# Designing a nanobody against a sigma factor region 4 domain protein

A lone tyrosine sits on a helix of the target site, with a glutamate beside it and a methionine two turns farther along. The target is an RNA polymerase sigma factor 70 region 4 type 2 domain-containing protein from Paludibaculum, and the binder is a 117-residue nanobody. Every structure and binding outcome described here is computed rather than measured.

Target sequence: MIQKQVTTESLNEVYTLALLLTGSRRRADAAVTESLRQITDSGVQCASLHEALLQRTVSAALDGPQHGGEELGLPPEMQRVLALPARLRHCFVLRFLQSMPLEQCARLLRIRPEQVTEYAAAAVRMLADVMVSERAA

Starting nanobody: QVQLAESGGGLVQPGGSLRLSCSASGGSDKIQYMGWYRQAPGKQRELVASIDTEDGSLTNYADSVKGRFTISRDNVEKRVYLEMNNLKPEDTAVYYCNAVVGPRPYWGQGTQVTVSS

Predicted starting complex, target first:
């Protein structure tokens, strides 16, 4: 079944993901806007417009400059993810927050699956280190 | 078992400049990222800048330092630098060097940067 419209819930979810990947409101806006235009213009037929939007937006968000430190209006726990270096953040977000399959993450990030696993582990450990320093402060 | 050593901290007046350096020693594994974090009293440790050791164009900066700070690397010497210009009192913090090797992050002991009249 081909959906005719992207729901507000789907758009909000994908936008939040773009914020976490890019670290930038401007870049997240651009990634989602371009992805919506591509879906509309290309006449893509797919079982889920959400999945089409998701994959195109993730690809756009990963391509280009990455940011950190911007206040994005996210819950504090999610905002802390921006303290990670970009590659670690991407692996963490895609693998653990989005539950994206390992091989798909590797293809989108253009790295080996073993590297995705290592970077996701490093991200978890780095977030733990940052959380510990917060409590000590 | 990478060991990180920072240098270059100190006291500087507002508008001044400092250059931080961090060297990595020990371990034979490839370092994927190096970078700088800072922590001011009573605040959370925050990312300042990071750089990929294979692709130096893959940098990440905190918005508060963009245009004023520049991170750079020397992969042969396993060093990373933070050029800090137009320093402000808000930049006062302990600056920590960070490196990522495989699944593990490593931290230096920190170097104090104080921006005050």
């Amino acid at each position: 079944m081909i959906q005719k419209q992207v729901t507000t819930e789907s758009l909000n979810e994908v936008y939040t993901l773009a914020l976490l990947l890019t670290g930038s409101r401007r870049r997240a806006d651009a990634a989602v806007t371009e992805s919506l235009r591509q879906i509309t213009d290309s006449g893509v037929q797919c079982a889920s417009l959400h999945e089409a939007l998701l994959q195109r937006t993730v690809s756009a968000a990963l391509d280009g400059p990455q940011h950190g430190g911007e206040e994005l209006g996210l819950p504090p726990e999610m905002q802390r993810v921006l303290a990670l270096p970009a590659r670690l953040r991407h692996c963490f977000v895609l693998r653990f927050l989005q539950s994206m399959p390992l091989e798909q993450c590797a293809r989108l990030l253009r790295i080996r699956p073993e590297q995705v696993t290592e970077y996701a582990a490093a991200a978890v450990r780095m977030l733990a280190d940052v959380m510990v320093s917060e409590r000590a402060a | 078992q990478v060991q990180l050593a920072e240098s270059g901290g100190g006291l500087v007046q507002p508008g001044g400049s400092l250059r931080l350096s961090c060297s990595a020693s020990g371990g034979s594994d490839k370092i994927q990222y190096m970078g700088w974090y800072r922590q001011a009293p009573g605040k959370q440790r925050e990312l300042v800048a990071s750089i990929d050791t294979e692709d130096g164009s893959l940098t990440n900066y905190a918005d508060s330092v963009k245009g004023r700070f520049t991170i750079s690397r020397d992969n042969v010497e396993k060093r990373v630098y933070l050029e800090m210009n137009n320093l402000k009192p808000e930049d006062t913090a302990v600056y920590y060097c960070n490196a990522v090797v495989g699944p593990r992050p490593y931290w230096g002991q920190g170097t104090q940067v104080t921006v005050s009249s």

Numbering is sequential along each chain and follows no antibody scheme. In the starting model, the binder's first variable loop, CDR1, meets that tyrosine, target Tyr119, and a patch of target Pro85, Arg87 and Leu88. CDR3 lies along the helix from target Glu118 to Met126, while the framework reaches target His67, Gly68, Ala83, Asp129 and Glu134.

All replacements are in the binder. Each mutant is made from, and compared with, the baseline: the best design so far, initially the starting nanobody.

Mutant 1. We look at glycine 102 to arginine with proline 105 to valine. Predicted call: greatly reduces binding. In the baseline's CDR3, Gly102 grazes target Glu118 and Ala122, and Pro105 rests against target Arg125 and Met126. The mutant cannot be placed reliably on the target, so neither replacement can be singled out.

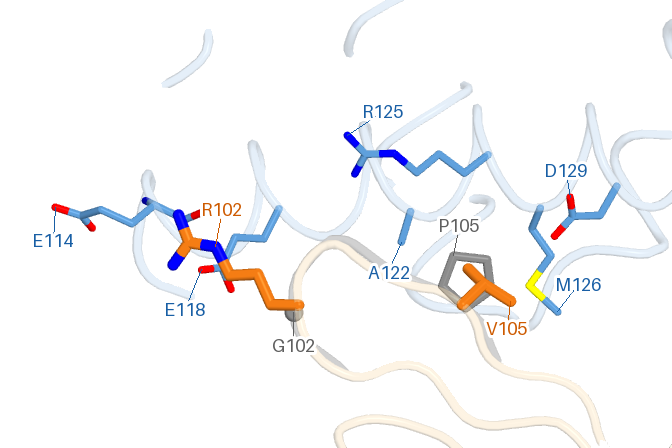
Proline 105 to valine and glycine 102 to arginine, overlaid on the baseline pose near target Glu118, Arg125 and Met126, with old side chains gray, new ones orange and target residues blue. In every panel, a dashed line is a polar contact in that particular model; the text counts only contacts that most of the models share.

Mutant 2. For threonine 59 to methionine with proline 105 to arginine, the predicted effect on binding is strongly unfavorable. Thr59, in CDR2, only brushes target Gln66. An arginine at 105 would give up proline's packing and bring positive charge near target Arg125, a plausible penalty, though there is no dependable pose to check it against.

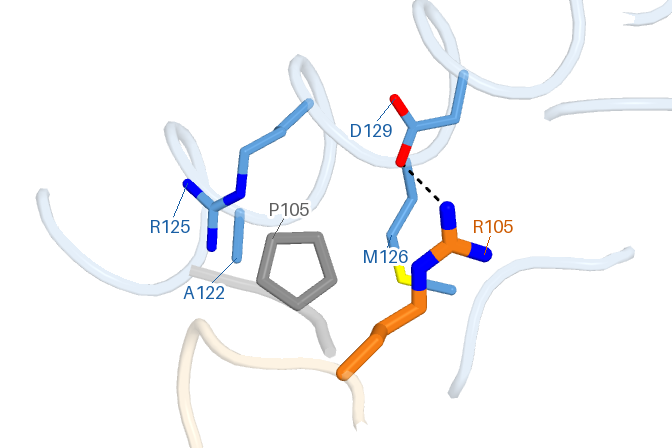
Proline 105 to arginine, with target Ala122, Arg125, Met126 and Asp129.

Mutant 3. The computed outcome of leucine 58 to glutamine with glycine 102 to arginine is a large loss in target engagement. Both positions make only light contact beforehand, CDR2's Leu58 with target Arg87 and binder Gly102 with the target helix. No trustworthy complex emerges, and those light contacts do not explain the loss.

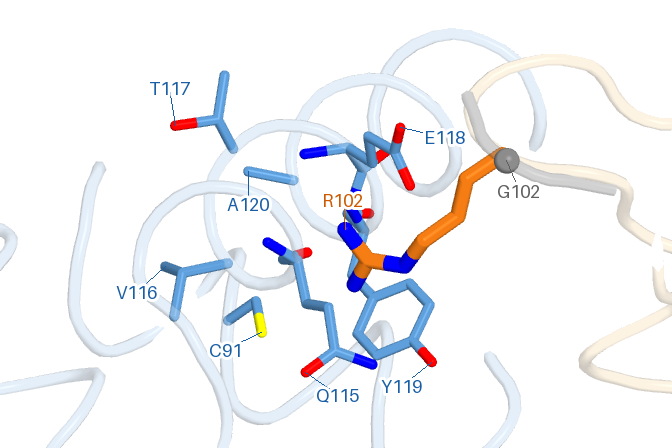
Glycine 102 to arginine, overlaid on the baseline pose near target Gln115, Glu118 and Tyr119.

Mutant 4. Consider asparagine 98 to proline with proline 105 to phenylalanine. Predicted call: greatly reduces binding. Both original CDR3 residues meet target Met126, Asn98 only lightly. Proline restricts the backbone and lacks an amide hydrogen, so adding one and removing another may reshape the loop, but the mutant's placement is too uncertain to tell.

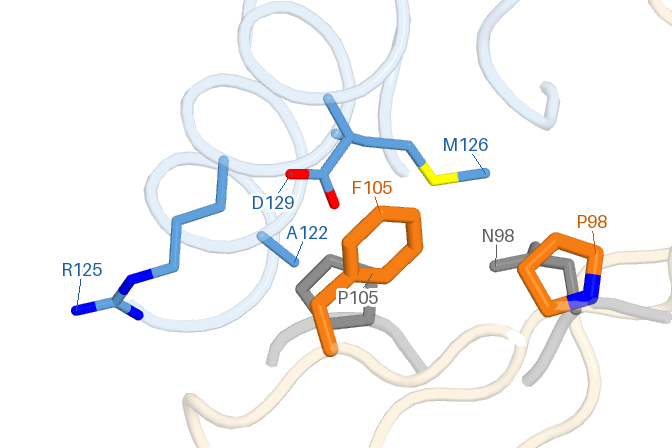
Proline 105 to phenylalanine and asparagine 98 to proline, overlaid on the baseline pose near target Arg125 and Met126.

Mutant 5. For leucine 58 to glycine with proline 105 to serine, the modelled effect on binding is strongly unfavorable. The replacements remove nonpolar surface beside target Arg87 and Met126, respectively, and both allow more backbone movement. Either change could matter, and again no reliable pose is available.

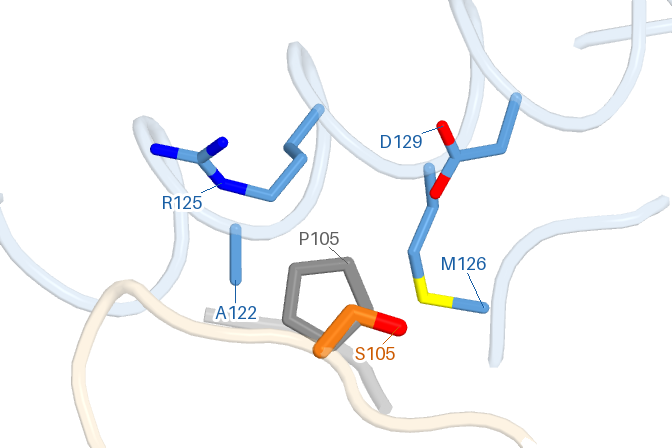
Proline 105 to serine, with target Ala122, Arg125, Met126 and Asp129.

Mutant 6. The predicted outcome of lysine 30 to serine, glutamine 32 to aspartate and threonine 59 to leucine is an improvement in target engagement. In CDR1, Asp32 keeps the packing against target Tyr119 and adds a hydrogen bond; a carboxylate is a good acceptor for a tyrosine hydroxyl. Binder position 30 still makes no lasting contact, and 59 still skims target Gln66. Elsewhere, binder Tyr37 gains packing with target Ala83, while binder Tyr33 loses its hydrogen bond to the backbone of target Arg87. The new bond is a plausible contributor, though it is not tested alone. All three replacements enter the baseline.

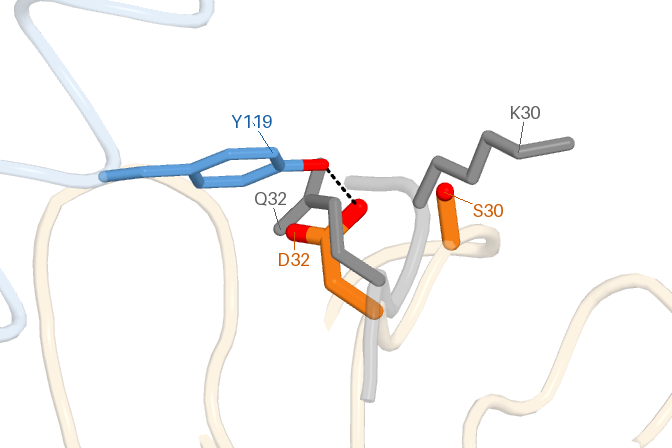
Glutamine 32 to aspartate and lysine 30 to serine, with target Tyr119.

Mutant 7. We look at serine 50, leucine 59 and proline 103, each to phenylalanine. Predicted call: greatly reduces binding. In CDR2, Phe50 presses against target Pro85 and Ala86 where serine made slight contact, and Phe59 stays peripheral. In CDR3, Phe103 reaches target Tyr119 but lacks proline's backbone hydrogen bond with target Ala122. Binder Asp32 loses target Tyr119 altogether, and binder Tyr37 no longer packs against target Met126, suggesting that the added bulk displaces useful contacts.

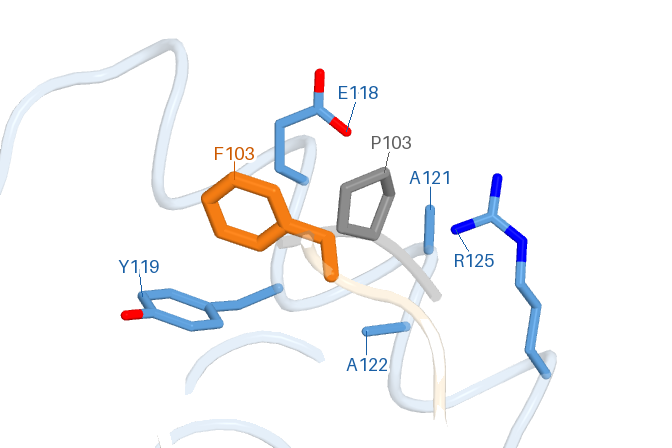
Proline 103 to phenylalanine, with target Glu118, Tyr119, Ala122 and Arg125.

Mutant 8. For proline 103 to isoleucine with arginine 104 to lysine, the computed effect on binding is strongly unfavorable. Binder Ile103 lies against target Glu118, Ala121 and Arg125, but its backbone no longer hydrogen-bonds to target Ala122 or Arg125. Binder Lys104 makes only glancing contact with target Arg125, easing a close approach of like charges. Proline may be holding the backbone in a bonding geometry that extra packing cannot make up for.

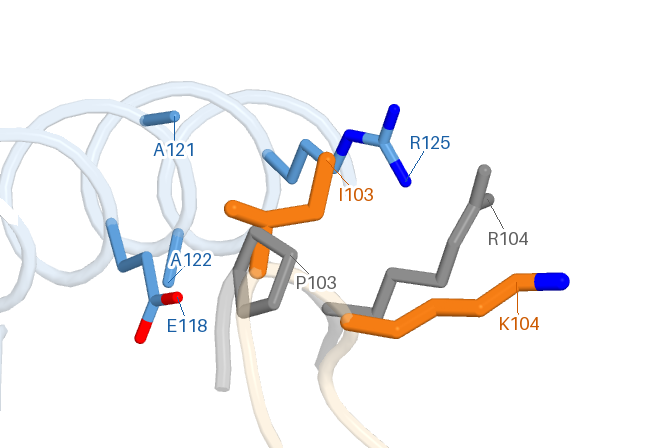
Proline 103 to isoleucine and arginine 104 to lysine, with target Glu118, Ala121, Ala122 and Arg125.

Mutant 9. The modelled outcome of tyrosine 33 to phenylalanine with asparagine 98 to serine is an improvement in target engagement. Without its hydroxyl, the CDR1 ring keeps target Arg87 and Leu88 and trades target Pro85 for Tyr119. Binder Ser98, like the asparagine, just grazes target Met126. A less polar ring may suit this patch, although the serine could also contribute. Both replacements are carried forward.

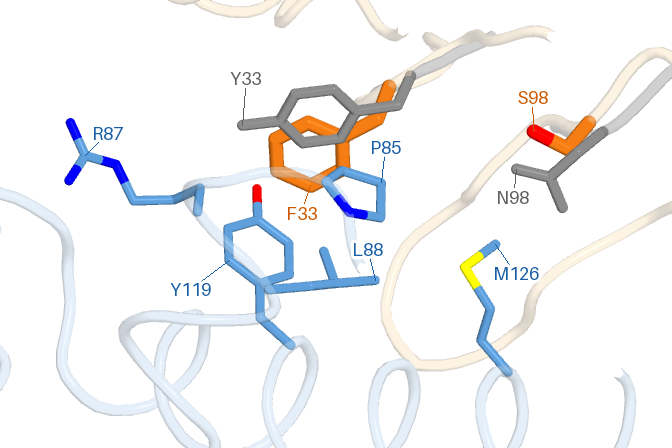
Tyrosine 33 to phenylalanine and asparagine 98 to serine, with target Pro85, Arg87, Leu88, Tyr119 and Met126.

Mutant 10. Consider phenylalanine 33 to methionine with leucine 58 to arginine. Predicted call: leaves binding about the same. Binder Met33 covers the same target residues as the ring, so aromaticity seems dispensable. Binder Arg58 brings like charge near target Arg87, and binder Asp32 loses its hydrogen bond, perhaps offset by new bonds from binder Asp52 to the target backbone at Ala86 and Arg87. The baseline stands.

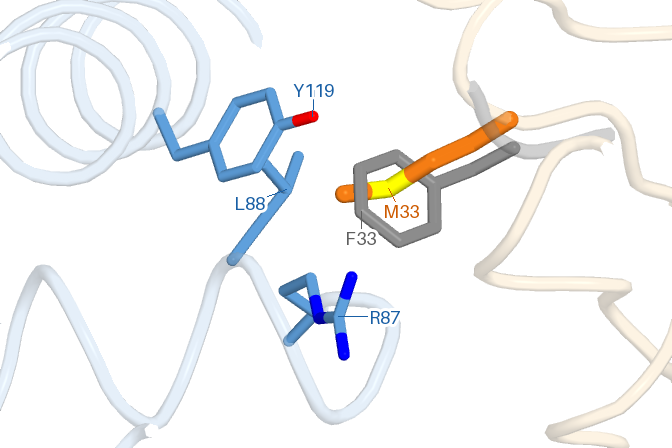
Phenylalanine 33 to methionine, with target Arg87, Leu88 and Tyr119.

Mutant 11. For aspartate 32 to asparagine, phenylalanine 33 to tyrosine and arginine 104 to glycine, the predicted effect on binding is strongly unfavorable. Binder Asn32 preserves both packing and hydrogen bond with target Tyr119. Binder Tyr33, however, gives up target Arg87, Leu88 and Tyr119 for Pro85 alone, and binder Leu47 and Ser50 lose their packing. Glycine at 104 removes a like charge beside target Arg125 but may loosen CDR3, so the cause could lie in either loop.

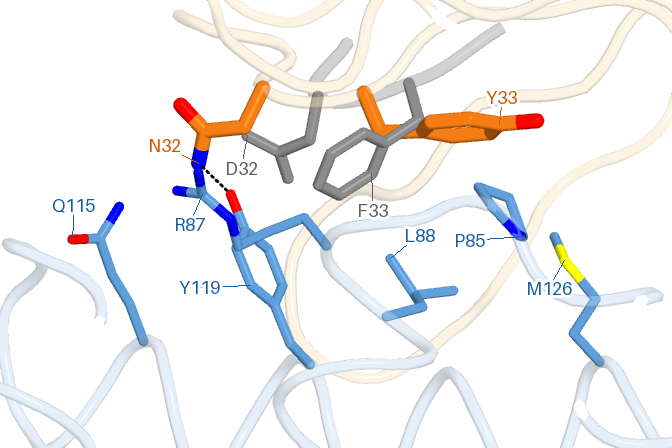
Phenylalanine 33 to tyrosine and aspartate 32 to asparagine, with target Pro85, Arg87, Leu88 and Tyr119.

Mutant 12. The computed outcome of phenylalanine 33 to isoleucine with glycine 102 to arginine is an improvement in target engagement. Binder Ile33 settles against target Pro85 and Arg87. Where glycine hardly reached the helix, binder Arg102 lies along target Gln115, Glu118 and Tyr119 and forms a salt bridge with the glutamate. Binder Leu59 gains a backbone hydrogen bond with target Gln66. Together these gains appear to outweigh the nearby positive charge of target Arg112 and lost hydrogen bonds to target Tyr119 and His67. The same arginine appears in mutants 1 and 3, so its value probably depends on the surrounding sequence. Both replacements join the baseline.

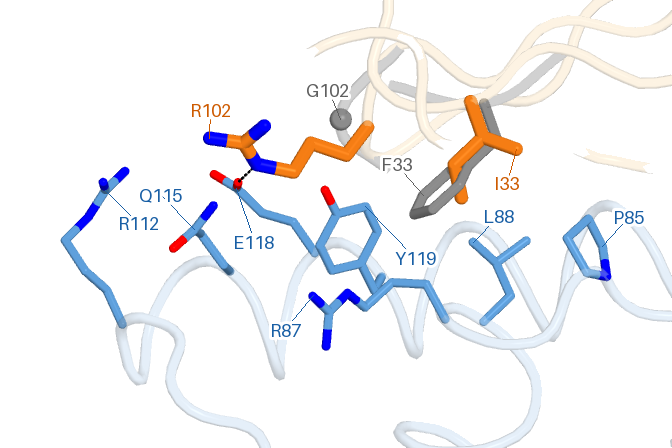
Phenylalanine 33 to isoleucine and glycine 102 to arginine, with target Pro85, Arg87, Arg112, Gln115, Glu118 and Tyr119.

Mutant 13. We look at aspartate 32 to glycine with proline 105 to tyrosine. Predicted call: greatly reduces binding. Binder Gly32 lets go of target Tyr119, and some packing on target Ala83, Ala86 and Arg87 disappears. Yet binder Tyr105 keeps proline's partners and adds a hydrogen bond to target Asp129, while binder Asp52 and Asp55 form salt bridges with target Arg87. The lost packing, or proline's rigidity, may matter more than these additions.

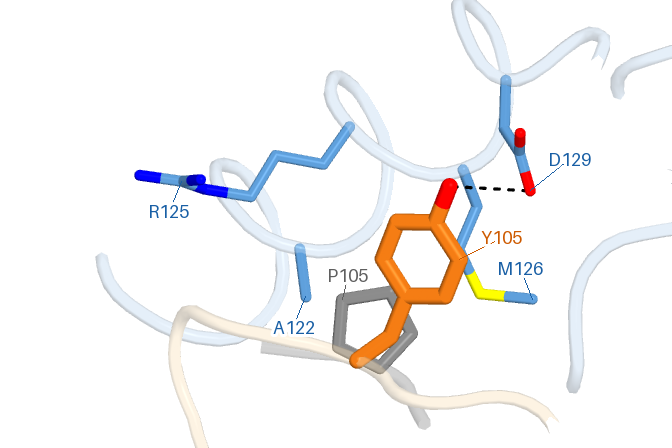
Proline 105 to tyrosine, with target Arg125, Met126 and Asp129.

Mutant 14. For aspartate 32 to serine with serine 50 to asparagine, the modelled effect on binding is strongly unfavorable. The shorter binder Ser32 scarcely reaches target Tyr119. Binder Asn50 stays against target Pro85 and hydrogen-bonds to the backbone of target Ala83, but binder Tyr37 loses its packing on that alanine. Poorer reach at 32 and crowding at 50 are both plausible causes.

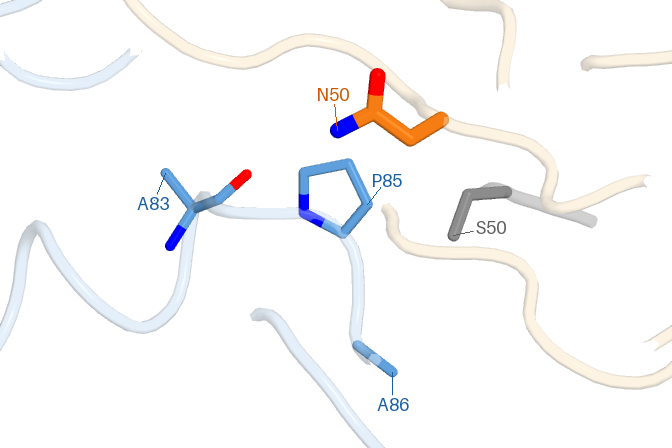
Serine 50 to asparagine, with target Ala83, Pro85 and Ala86.

Mutant 15. The predicted outcome of isoleucine 33 to serine, leucine 59 to threonine and arginine 102 to glycine is essentially no change in target engagement. All three positions fall back to faint contact, and the salt bridge to target Glu118 goes. In possible compensation, binder Asp32 regains its hydrogen bond to target Tyr119, and binder Asn60 bonds to the backbone of target Leu84. The contacts do not fully explain the tie, but the salt bridge appears optional. The baseline is retained.

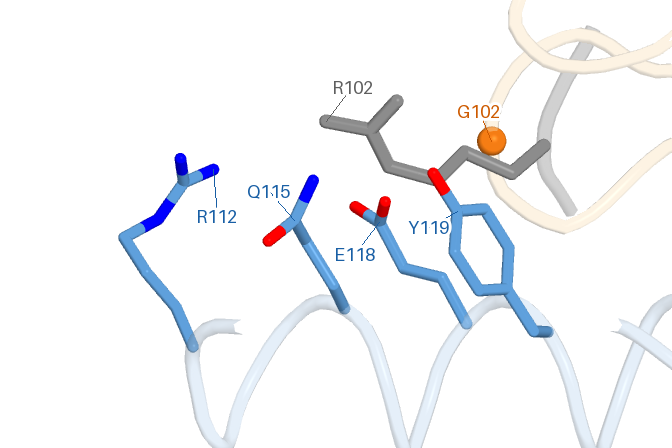
Arginine 102 to glycine, with target Arg112, Gln115, Glu118 and Tyr119.

Mutant 16. Consider aspartate 32 to tyrosine, arginine 102 to lysine and proline 105 to alanine. Predicted call: greatly reduces binding. Binder Tyr32 stays against target Tyr119 and hydrogen-bonds to target Glu118. Binder Lys102 keeps the salt bridge but loses target Gln115 and Tyr119, while binder Ala105 holds only target Met126. Binder Pro103 also stops packing against target Glu118, suggesting that CDR3 sits less snugly along the helix.

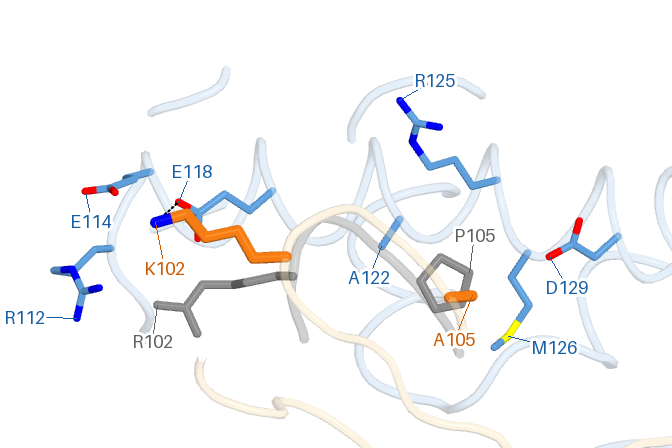
Arginine 102 to lysine and proline 105 to alanine, with target Glu118, Arg125 and Met126.

Mutant 17. For leucine 59 to isoleucine, arginine 102 to tyrosine and proline 105 to lysine, the computed effect on binding is strongly unfavorable. With no credible pose, the fate of the backbone bond between binder position 59 and target Gln66 is unknown. Tyrosine cannot supply the salt bridge to target Glu118, and lysine may repel target Arg125 where proline packed against it.

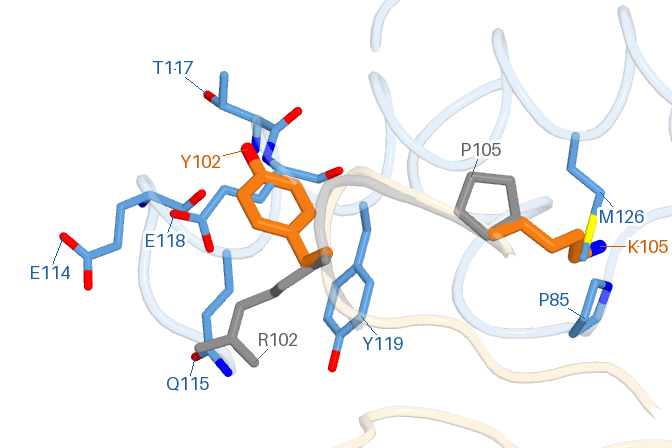
Arginine 102 to tyrosine and proline 105 to lysine, overlaid on the baseline pose near target Glu118, Tyr119 and Met126.

Mutant 18. The modelled outcome of aspartate 52 to leucine with arginine 104 to methionine is a large loss in target engagement. In the baseline, CDR2's Asp52 brushes target Arg87, and binder Arg104 sits near the like charge of target Arg125. The mutant has no dependable placement, and the old contacts do not account for so large an effect.

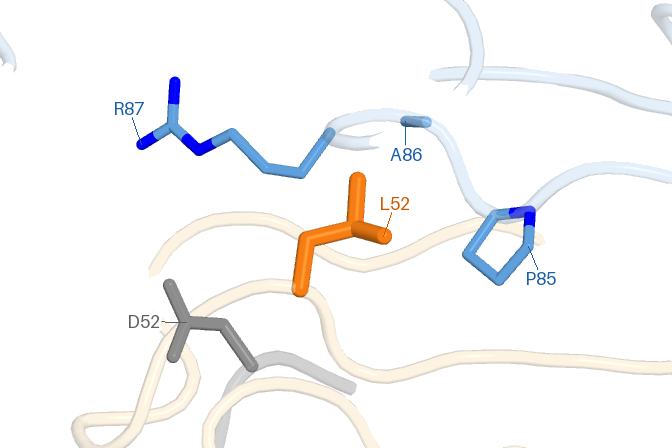
Aspartate 52 to leucine, overlaid on the baseline pose near target Pro85, Ala86 and Arg87.

The best design overall is mutant 12, predicted to bind far better than the start, with a confidently modelled interface. Its net replacements are lysine 30 to serine, glutamine 32 to aspartate, tyrosine 33 to isoleucine, threonine 59 to leucine, asparagine 98 to serine and glycine 102 to arginine.

Final nanobody: QVQLAESGGGLVQPGGSLRLSCSASGGSDSIDIMGWYRQAPGKQRELVASIDTEDGSLLNYADSVKGRFTISRDNVEKRVYLEMNNLKPEDTAVYYCSAVVRPRPYWGQGTQVTVSS

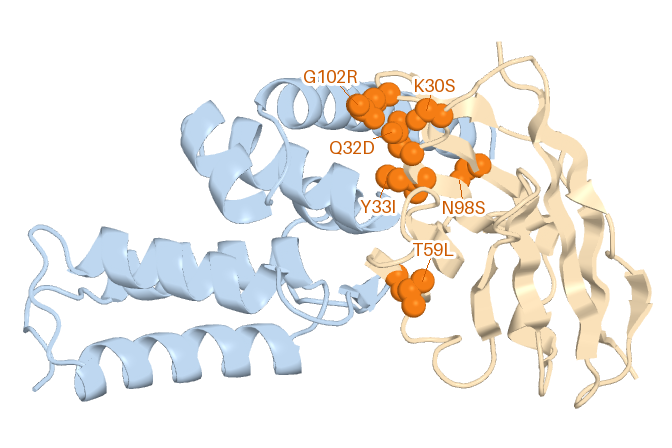
The whole final complex, with the target pale blue, the binder pale orange and side chains that differ from the start as orange spheres.

What this target wants has to be inferred from combinations, since no mutant carries just one replacement. The predictions most consistently favor a proline-braced CDR3: Pro103 offering backbone hydrogen bonds to target Ala122 and Arg125, and Pro105 lying against target Arg125 and Met126. Every mutant that alters either proline, or Arg104 between them, fares far worse. At binder position 102, arginine can pair with target Glu118, though glycine does about as well in another combination.

In CDR1, the predictions favor aspartate at 32 against target Tyr119 and lean toward a nonpolar side chain at 33 beside target Arg87. Phenylalanine, methionine and isoleucine all serve there, and serine is tolerated in one setting. The unchanged framework also carries much of the modelled interface: binder Tyr37 and Trp107 on target Met126, binder Leu47 on target Ala83, binder Gln44 on target Glu134, and binder Asn60, Tyr61 and Asp63 along the target strand from Gln66 to Gly68.

The predictions argue against enlarging binder Ser50, shrinking binder Asp32, or trading the CDR3 prolines for side chains that merely offer more contacts.